The surface covered by this nanobody lay mainly on two helical stretches of 5-carboxymethyl-2-hydroxymuconate Delta-isomerase from Phyllobacteriaceae. Small alanine and serine side chains sat there among larger hydrophobic and aromatic ones, along with a glutamine and flanking glutamates.

Target sequence: MPHITIEYSAGSSRRIDIDALARAVHSAAQSSGHFAPNVVRTFAQEANFSCVADEADDNCFVQIIMRMAPGRTREVRKEISQLVFAAAAYAVAKELERGRLGLRIDITESDPELSVSRNTLPL

Starting nanobody: EVQLLESGGGLVQPGGSLRLSCAASGFTSEVFGSSWVRQAPGKGPEWVSGINVGGGRTYYADSVKGRFTISRDNSKNTLYLQMNSLRAEDTAVYYCAKLAIDDDNQASFYRGQGTLVTVSS

Predicted structure:
């Protein structure tokens, strides 16, 4: 069950369409073919306070953390990270082209013995 | 200098087909993934389809799955999107985008200027 958190620096929503970014990330993850249908969860959160690099006013940073169950190979996880990163990069392309944005994705794996869940959302 | 040039857009009736092309030049690093993205008037960007570096895996948004096919011709350095059974909601500017990732996992993102597709009666 992938859980995707998009964390972005304070003030980034003035320049970045966060809805479009979150939808792009979500859709790319779902279309990867490596997750069961309708199990992707995508959240976007603005930092209440942030310091980015030299703290120039226009600096933005977006980081994407995908947490998933173990069992996928390193090659599959690399493929997923690249697919989702590309979708995110397009959604924020204006800020990347301006040179005022850092964008990053990382994948982590959960411990299934430490996870408990009940999901009643439709498949 | 890296350049991506989309072509093949135009006006088409519902149910019709178009084939988009994206000619790429100027890449010095291996391209790890290529995508088509669209933006309808008044809406945010929507990722449509992607293909991995080896070409063995293709990916589609649910909204186009079964109707659109992404492909590439490495001999021509060209990415394609075959669009069939077009609907009014497919009206958008279509962009190709490419991701190059170097040995230090630093990404360079490239996109073209887009080609307009209008699906109208």
């Amino acid at each position: 069950m992938p859980h995707i958190t998009i964390e972005y620096s304070a003030g980034s929503s003035r320049r970045i369409d966060i809805d479009a970014l979150a939808r792009a990330v979500h859709s790319a993850a779902q279309s990867s073919g490596h997750f069961a249908p309708n199990v992707v969860r995508t959240f976007a959160q603005e930092a209440n306070f942030s310091c980015v690099a030299d703290e120039a006013d226009d600096n933005c940073f977006v980081q994407i953390i995908m947490r998933m169950a173990p069992g996928r190979t390193r090659e599959v996880r690399k493929e997923i990270s690249q697919l989702v990163f590309a979708a995110a990069a397009y959604a924020v392309a204006k800020e990347l082209e301006r040179g005022r944005l850092g964008l990053r994705i990382d994948i982590t794996e959960s411990d299934p013995e430490l996870s408990v869940s009940r999901n009643t959302l439709p498949l | 200098e890296v350049q991506l040039l989309e072509s093949g857009g135009g006006l088409v009736q519902p149910g019709g087909s178009l084939r988009l092309s994206c000619a790429a030049s100027g890449f010095t690093s291996e391209v790890f993934g290529s995508s088509w993205v669209r933006q309808a008037p008044g809406k945010g960007p929507e990722w449509v389809s992607g293909i991995n570096v080896g070409g063995g895996r293709t990916y589609y948004a649910d909204s186009v799955k079964g109707r659109f096919t992404i492909s590439r011709d490495n001999s021509k350095n060209t990415l394609y999107l075959q669009m069939n059974s077009l609907r009014a909601e497919d009206t958008a500017v279509y962009y190709c985008a490419k991701l190059a990732i170097d040995d230090d996992n630093q990404a360079s993102f490239y996109r073209g200027q887009g080609t307009l597709v209008t699906v109208s009666s």

All structures and outcomes here came from computational prediction, and none was measured in an experiment. Residues are numbered sequentially along each chain rather than by an antibody scheme, and belong to the binder unless marked as the target's.

## Candidate 1: positions 57 and 99

Arg57Gly+Leu99Tyr replaced a CDR2 arginine that formed a salt bridge with target Glu79 and hydrogen bonds to target His34 and the Ser32 backbone, and a CDR3 leucine resting on target Phe85 and Ala86. The candidate ranked lower than the start. It had no reliable modelled pose, so lost polar contacts and added bulk were both possible causes.

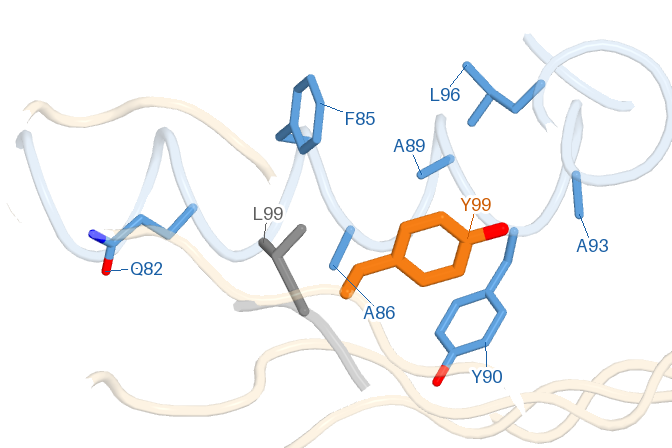
Leu99Tyr near target Phe85, Ala86 and Tyr90, with the old side chain gray, the new one orange and target residues blue. In every panel, a dashed line is a polar contact in that particular model; a bond that most other predictions lack is treated as absent in the text.

## Candidate 2: positions 53 and 101

In Val53Glu+Ile101Leu, the CDR2 valine had no stable target contact, while the CDR3 isoleucine lay against target Gln82. Predicted binding was essentially unchanged. Neither new residue engaged the target consistently, suggesting that this Gln82 contact was dispensable in the starting design.

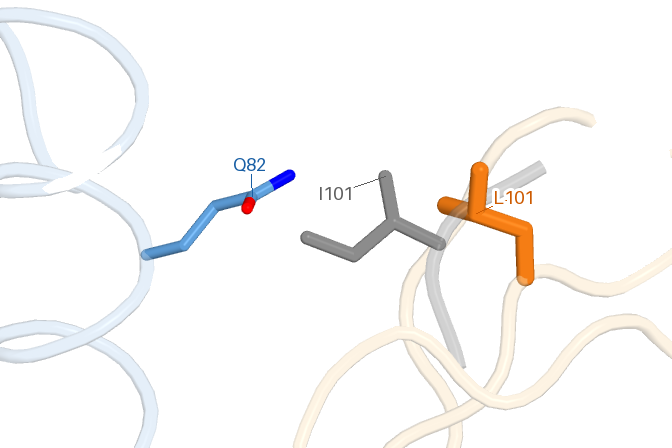
Ile101Leu beside target Gln82.

## Candidate 3: position 99

Leu99Arg put a charged residue in place of the leucine on target Phe85 and Ala86. The predicted effect was negative, and the binder's placement became uncertain. A long, charged side chain probably suited this nonpolar patch poorly.

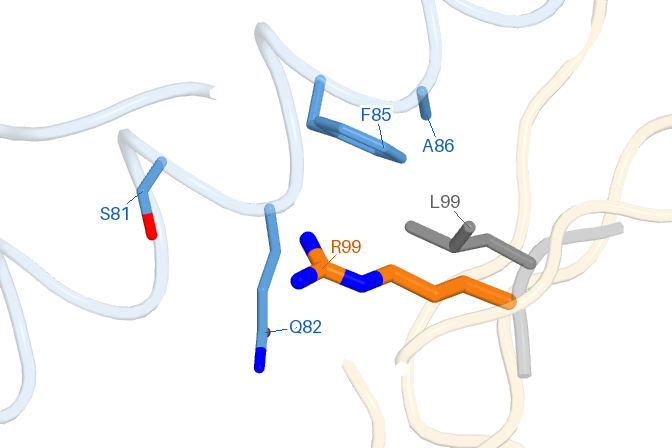
Leu99Arg near target Gln82, Phe85 and Ala86.

## Candidate 4: position 101

Ile101Leu, now alone, shifted the branch point of the side chain touching target Gln82. The candidate ranked about level with the start, which remained the running best. Leucine again gave up the contact at no evident cost.

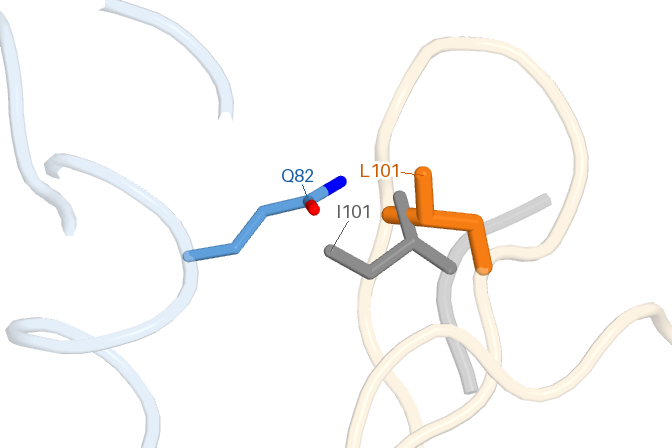
Ile101Leu next to target Gln82.

## Candidate 5: position 109

Phe109Val shrank a CDR3 residue that spanned target Ala89, Tyr90, Ala93 and Leu96. Predicted binding was improved, and this became the running best. Valine kept target Ala89 and Tyr90, and framework Trp47 gained target Ser27. Phe32 left target Gln82, and Arg111 lost its salt bridge to target Glu97. The smaller side chain may have let the binder settle more favorably against the helices.

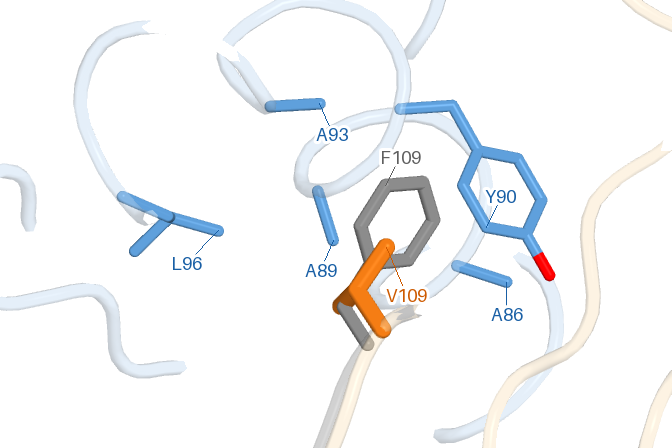
Phe109Val among target Ala89, Tyr90, Ala93 and Leu96.

## Candidate 6: positions 57, 59 and 109

Arg57Ala+Tyr59Phe+Val109Ile removed the arginine's salt bridge and the tyrosine's hydrogen bond to target Glu79, and enlarged the valine on target Ala89 and Tyr90. This was a far poorer predicted binder, with no dependable pose. Leaving the glutamate without polar partners was a plausible cause, though the mutations were not separated.

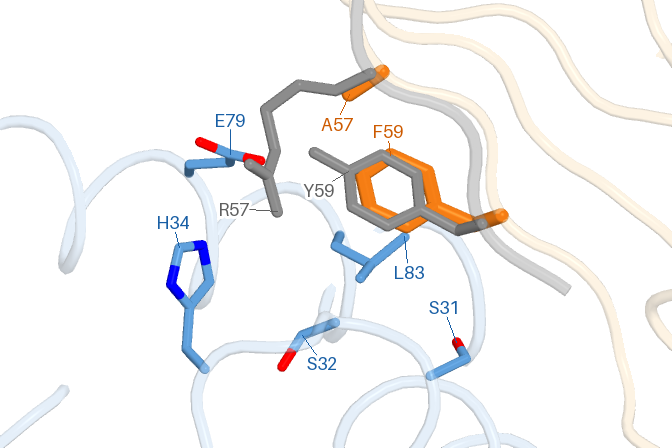
Arg57Ala+Tyr59Phe near target Ser32, His34 and Glu79.

## Candidate 7: positions 98 and 109

Lys98Trp+Val109Leu changed a CDR3 lysine that only grazed target Tyr90 and the valine on target Ala89 and Tyr90. Predicted binding was greatly reduced. Trp98 found no stable partner, and Leu109 held only target Tyr90. Arg111 regained its salt bridge, but Trp47 lost target Ser27, Ala28 and Ser31, suggesting that the added bulk tilted the binder off that helix.

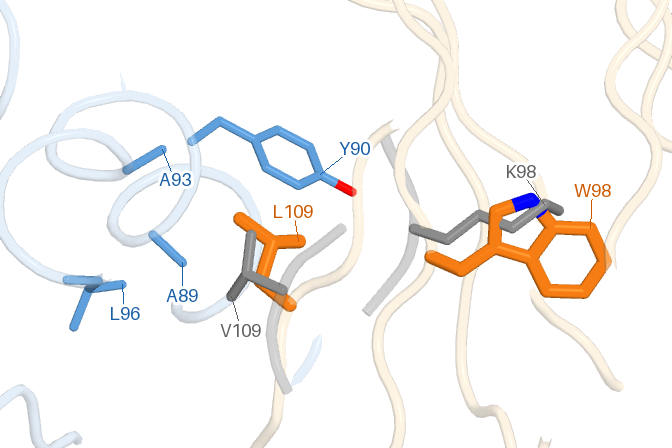
Lys98Trp+Val109Leu near target Ala89, Tyr90 and Ala93.

## Candidate 8: positions 101 and 109

Ile101Gln+Val109Leu made the residue on target Gln82 polar and lengthened the one on target Ala89 and Tyr90. It ranked lower than the running best. Gln101 merely brushed target Gln82, while Leu109 shifted to target Tyr90 and Ala93. Phe32, Trp47 and Arg111 all gained contacts, so the contacts offered no simple explanation.

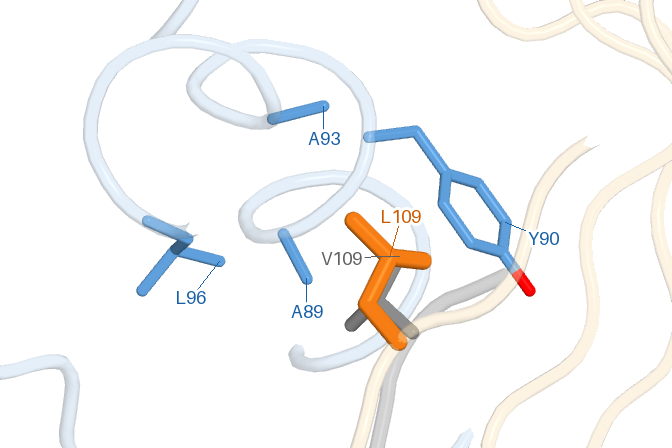
Val109Leu among target Ala89, Tyr90 and Ala93.

## Candidate 9: positions 59 and 97

Tyr59Phe+Ala97Val altered an alanine touching target Tyr90 and the CDR2 tyrosine that lay across target Ser31, Ser32, Glu79 and Leu83. The pair was predicted to diminish binding. Phe59 kept the packing but lacked the hydroxyl that bonded to target Glu79. Val97 stayed on target Tyr90, which traded binder Ser35 for Pro45 and Tyr95. Either the missing bond or this rearrangement could have been responsible.

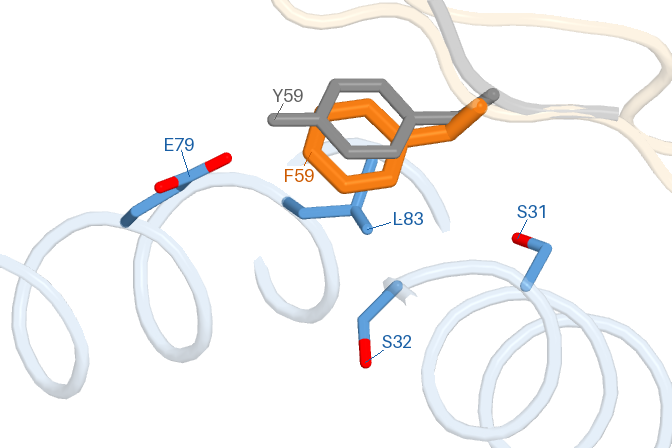
Tyr59Phe beside target Ser31, Ser32, Glu79 and Leu83.

## Candidate 10: positions 57, 59 and 99

Arg57His+Tyr59Asn+Leu99Trp replaced the partners of target Glu79 and the leucine on target Phe85 and Ala86, which also made a backbone hydrogen bond to target Tyr90. The predicted effect was strongly negative, and no trustworthy pose emerged. The shorter CDR2 residues may have fallen short of the glutamate, and tryptophan may have crowded the helix.

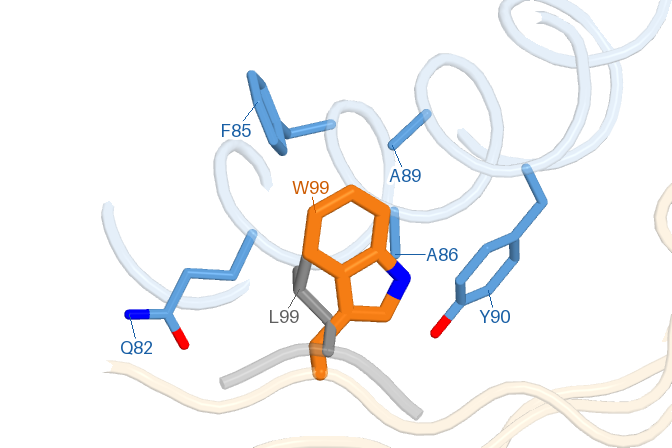
Leu99Trp, overlaid on the earlier design's pose, near target Phe85, Ala86 and Tyr90.

## Candidate 11: positions 59, 98 and 99

Tyr59Trp+Lys98Phe+Leu99Asn changed the tyrosine bonded to target Glu79, the lysine skimming target Tyr90 and the leucine on target Phe85 and Ala86. The candidate ranked far lower and could not be placed reliably. Oversized rings or a polar residue on the nonpolar patch might have explained this.

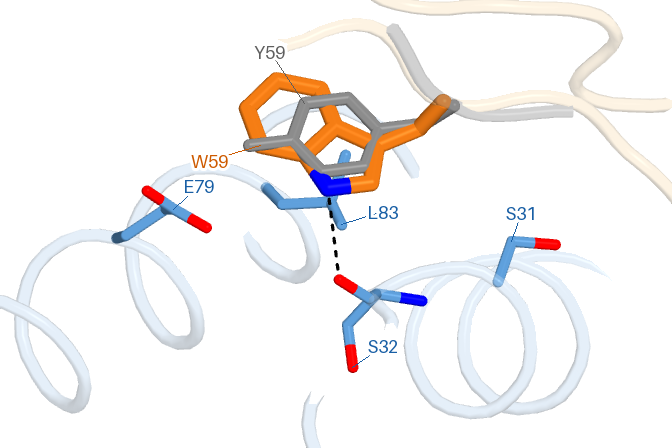
Tyr59Trp near target Ser32, Glu79 and Leu83.

## Candidate 12: positions 33 and 97

Gly33Ala+Ala97Leu enlarged a CDR1 glycine in marginal contact with target Tyr90 and the alanine set against that same residue. Predicted binding was sharply reduced. Ala33 made no lasting contact, and Leu97 remained on target Tyr90. As in candidate 9, Ser35, Trp47 and Ile101 lost contacts, hinting that bulk at position 97 displaced the binder.

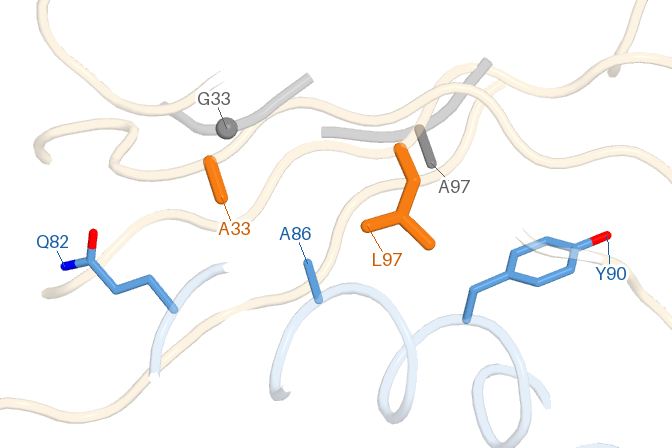
Gly33Ala+Ala97Leu near target Gln82, Ala86 and Tyr90.

## Candidate 13: position 101

Ile101Thr swapped the isoleucine on target Gln82 for a smaller, hydroxyl-bearing residue. The result was a much poorer predicted binder, with an unresolved pose. Nonpolar surface at this position probably mattered in the running best.

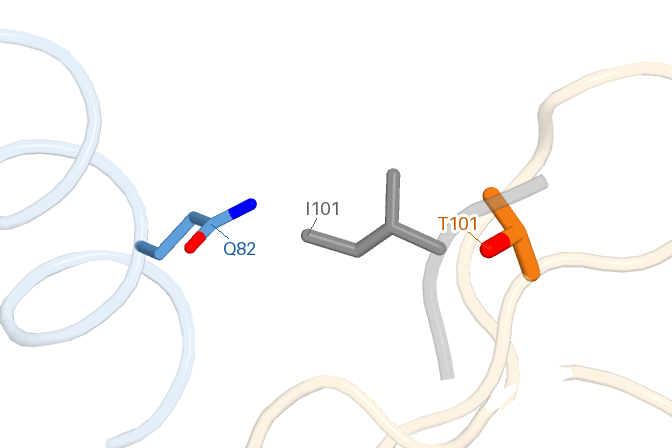
Ile101Thr beside target Gln82.

## Candidate 14: position 101

Ile101Val trimmed one carbon from the same isoleucine on target Gln82. The predicted effect was negative, though less so than with threonine. Valine made no consistent contact, perhaps because it was too short in this setting.

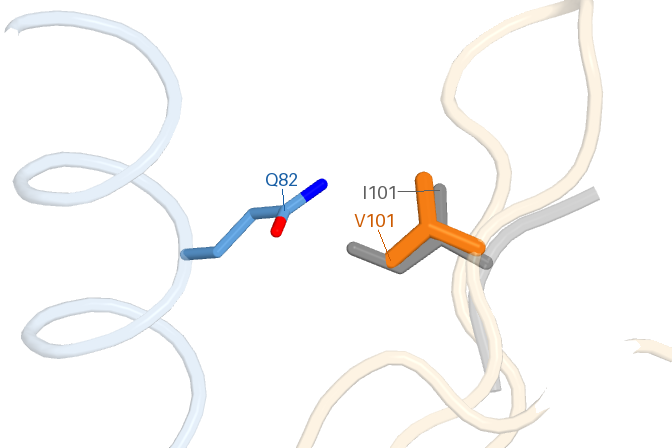
Ile101Val beside target Gln82.

## Candidate 15: positions 33, 57 and 106

Gly33Leu+Arg57Lys+Gln106Lys changed the glycine near target Tyr90, the arginine bonded to target Ser32 and Glu79, and a CDR3 glutamine with no regular contact. The candidate ranked higher, and all three mutations were carried forward. Leu33 reached target Leu83, and Trp47 gained target Tyr90. Lys57 kept the salt bridge but not the bond to target Ser32, while Lys106 stayed unengaged. The new hydrophobic packing may have helped, but no mutation was tested alone.

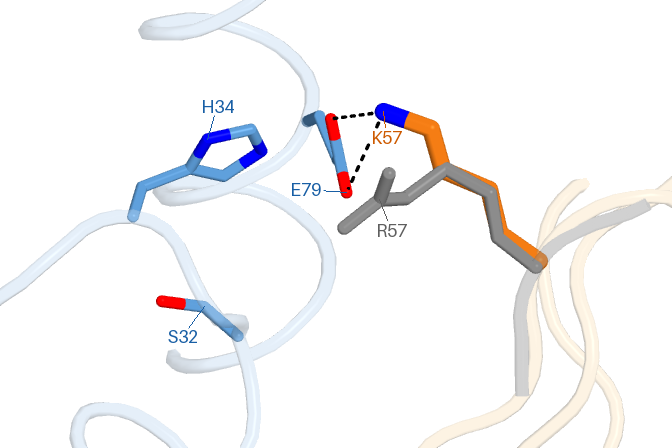
Arg57Lys near target Ser32, His34 and Glu79.

## Candidate 16: position 59

Tyr59Asp exchanged the ring covering target Ser31, Ser32, Glu79 and Leu83 for a short acidic side chain. It was predicted to diminish binding greatly, and no credible pose remained. Aspartate probably both forfeited the packing and repelled the glutamate.

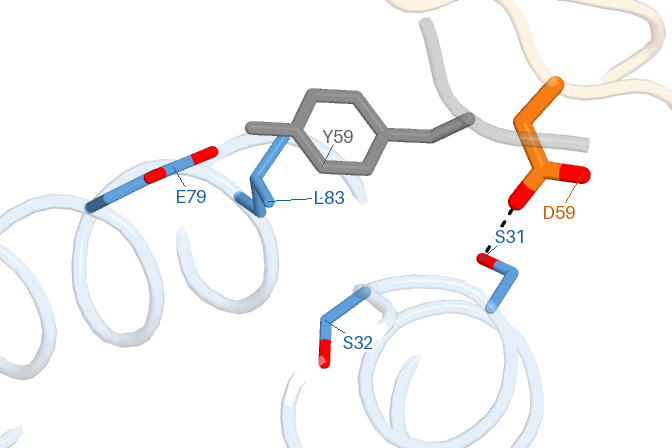
Tyr59Asp among target Ser31, Ser32, Glu79 and Leu83.

## Candidate 17: positions 59 and 99

Tyr59Leu+Leu99Ile replaced that same tyrosine at target Glu79 and reshaped the leucine on target Phe85 and Ala86. It ranked far below the running best. Ile99 retained its patch and touched target Tyr90 without the backbone hydrogen bond, while Leu59 reached only target Leu83. Leu33 and Trp47 also lost contacts. An aliphatic residue seemed a poor substitute for the tyrosine, although Ile99 may have contributed.

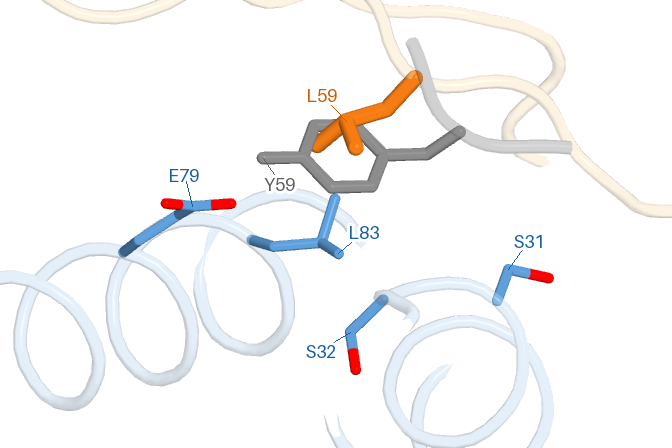
Tyr59Leu near target Ser32, Glu79 and Leu83.

## Candidate 18: positions 32 and 101

Phe32Asn+Ile101Val shrank a CDR1 residue and a CDR3 residue that both leaned on target Gln82. The pair was predicted to boost binding and was kept. Asn32 scarcely reached target Gln82, but Val101 sat against it, unlike in candidate 14. Valine's fit therefore seemed to depend on its surroundings, through either Asn32 or the mutations from candidate 15.

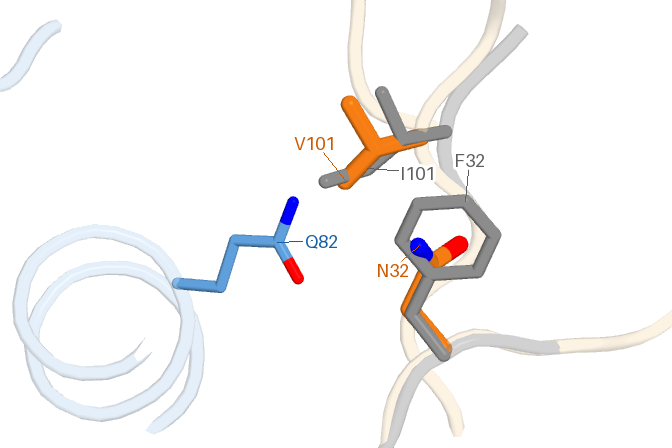
Phe32Asn+Ile101Val around target Gln82.

## The final design and the target's preferences

Candidate 18 was the overall best and a far better predicted binder than the start, with a confidently modelled interface. It carried Phe32Asn+Gly33Leu+Arg57Lys+Ile101Val+Gln106Lys+Phe109Val.

Final nanobody: EVQLLESGGGLVQPGGSLRLSCAASGFTSEVNLSSWVRQAPGKGPEWVSGINVGGGKTYYADSVKGRFTISRDNSKNTLYLQMNSLRAEDTAVYYCAKLAVDDDNKASVYRGQGTLVTVSS

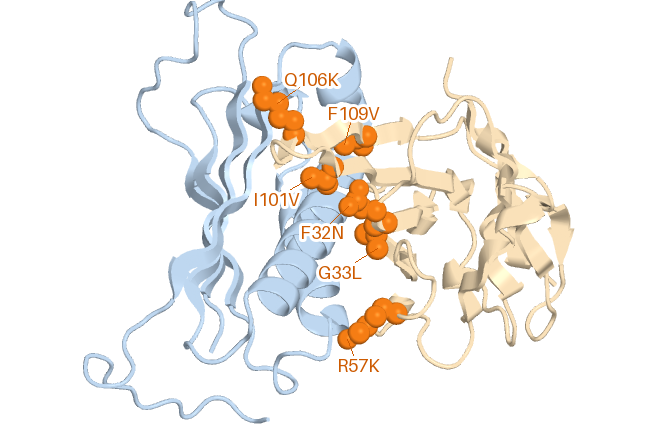
The final complex, with the target pale blue, the binder pale orange and side chains that differ from the start as orange spheres.

The predictions favored a largely hydrophobic face with a polar anchor at target Glu79. That anchor called for a positive residue at binder position 57 and tyrosine at 59, which supplied both ring packing and a hydrogen bond. Leucine was preferred at 99, against target Phe85 and Ala86, and Leu33 covered target Leu83. Trp47, never mutated, bridged the helices.

Around target Tyr90, the predictions favored compact side chains, with alanine at binder position 97 and valine at 109. Position 101 suited an aliphatic residue whose best size depended on context. The changes to avoid were an acid at 59, arginine at 99 and threonine at 101. On the weaker evidence of combined mutations, the predictions also disfavored bulk at 97 to 99 and removing the polar partners of target Glu79.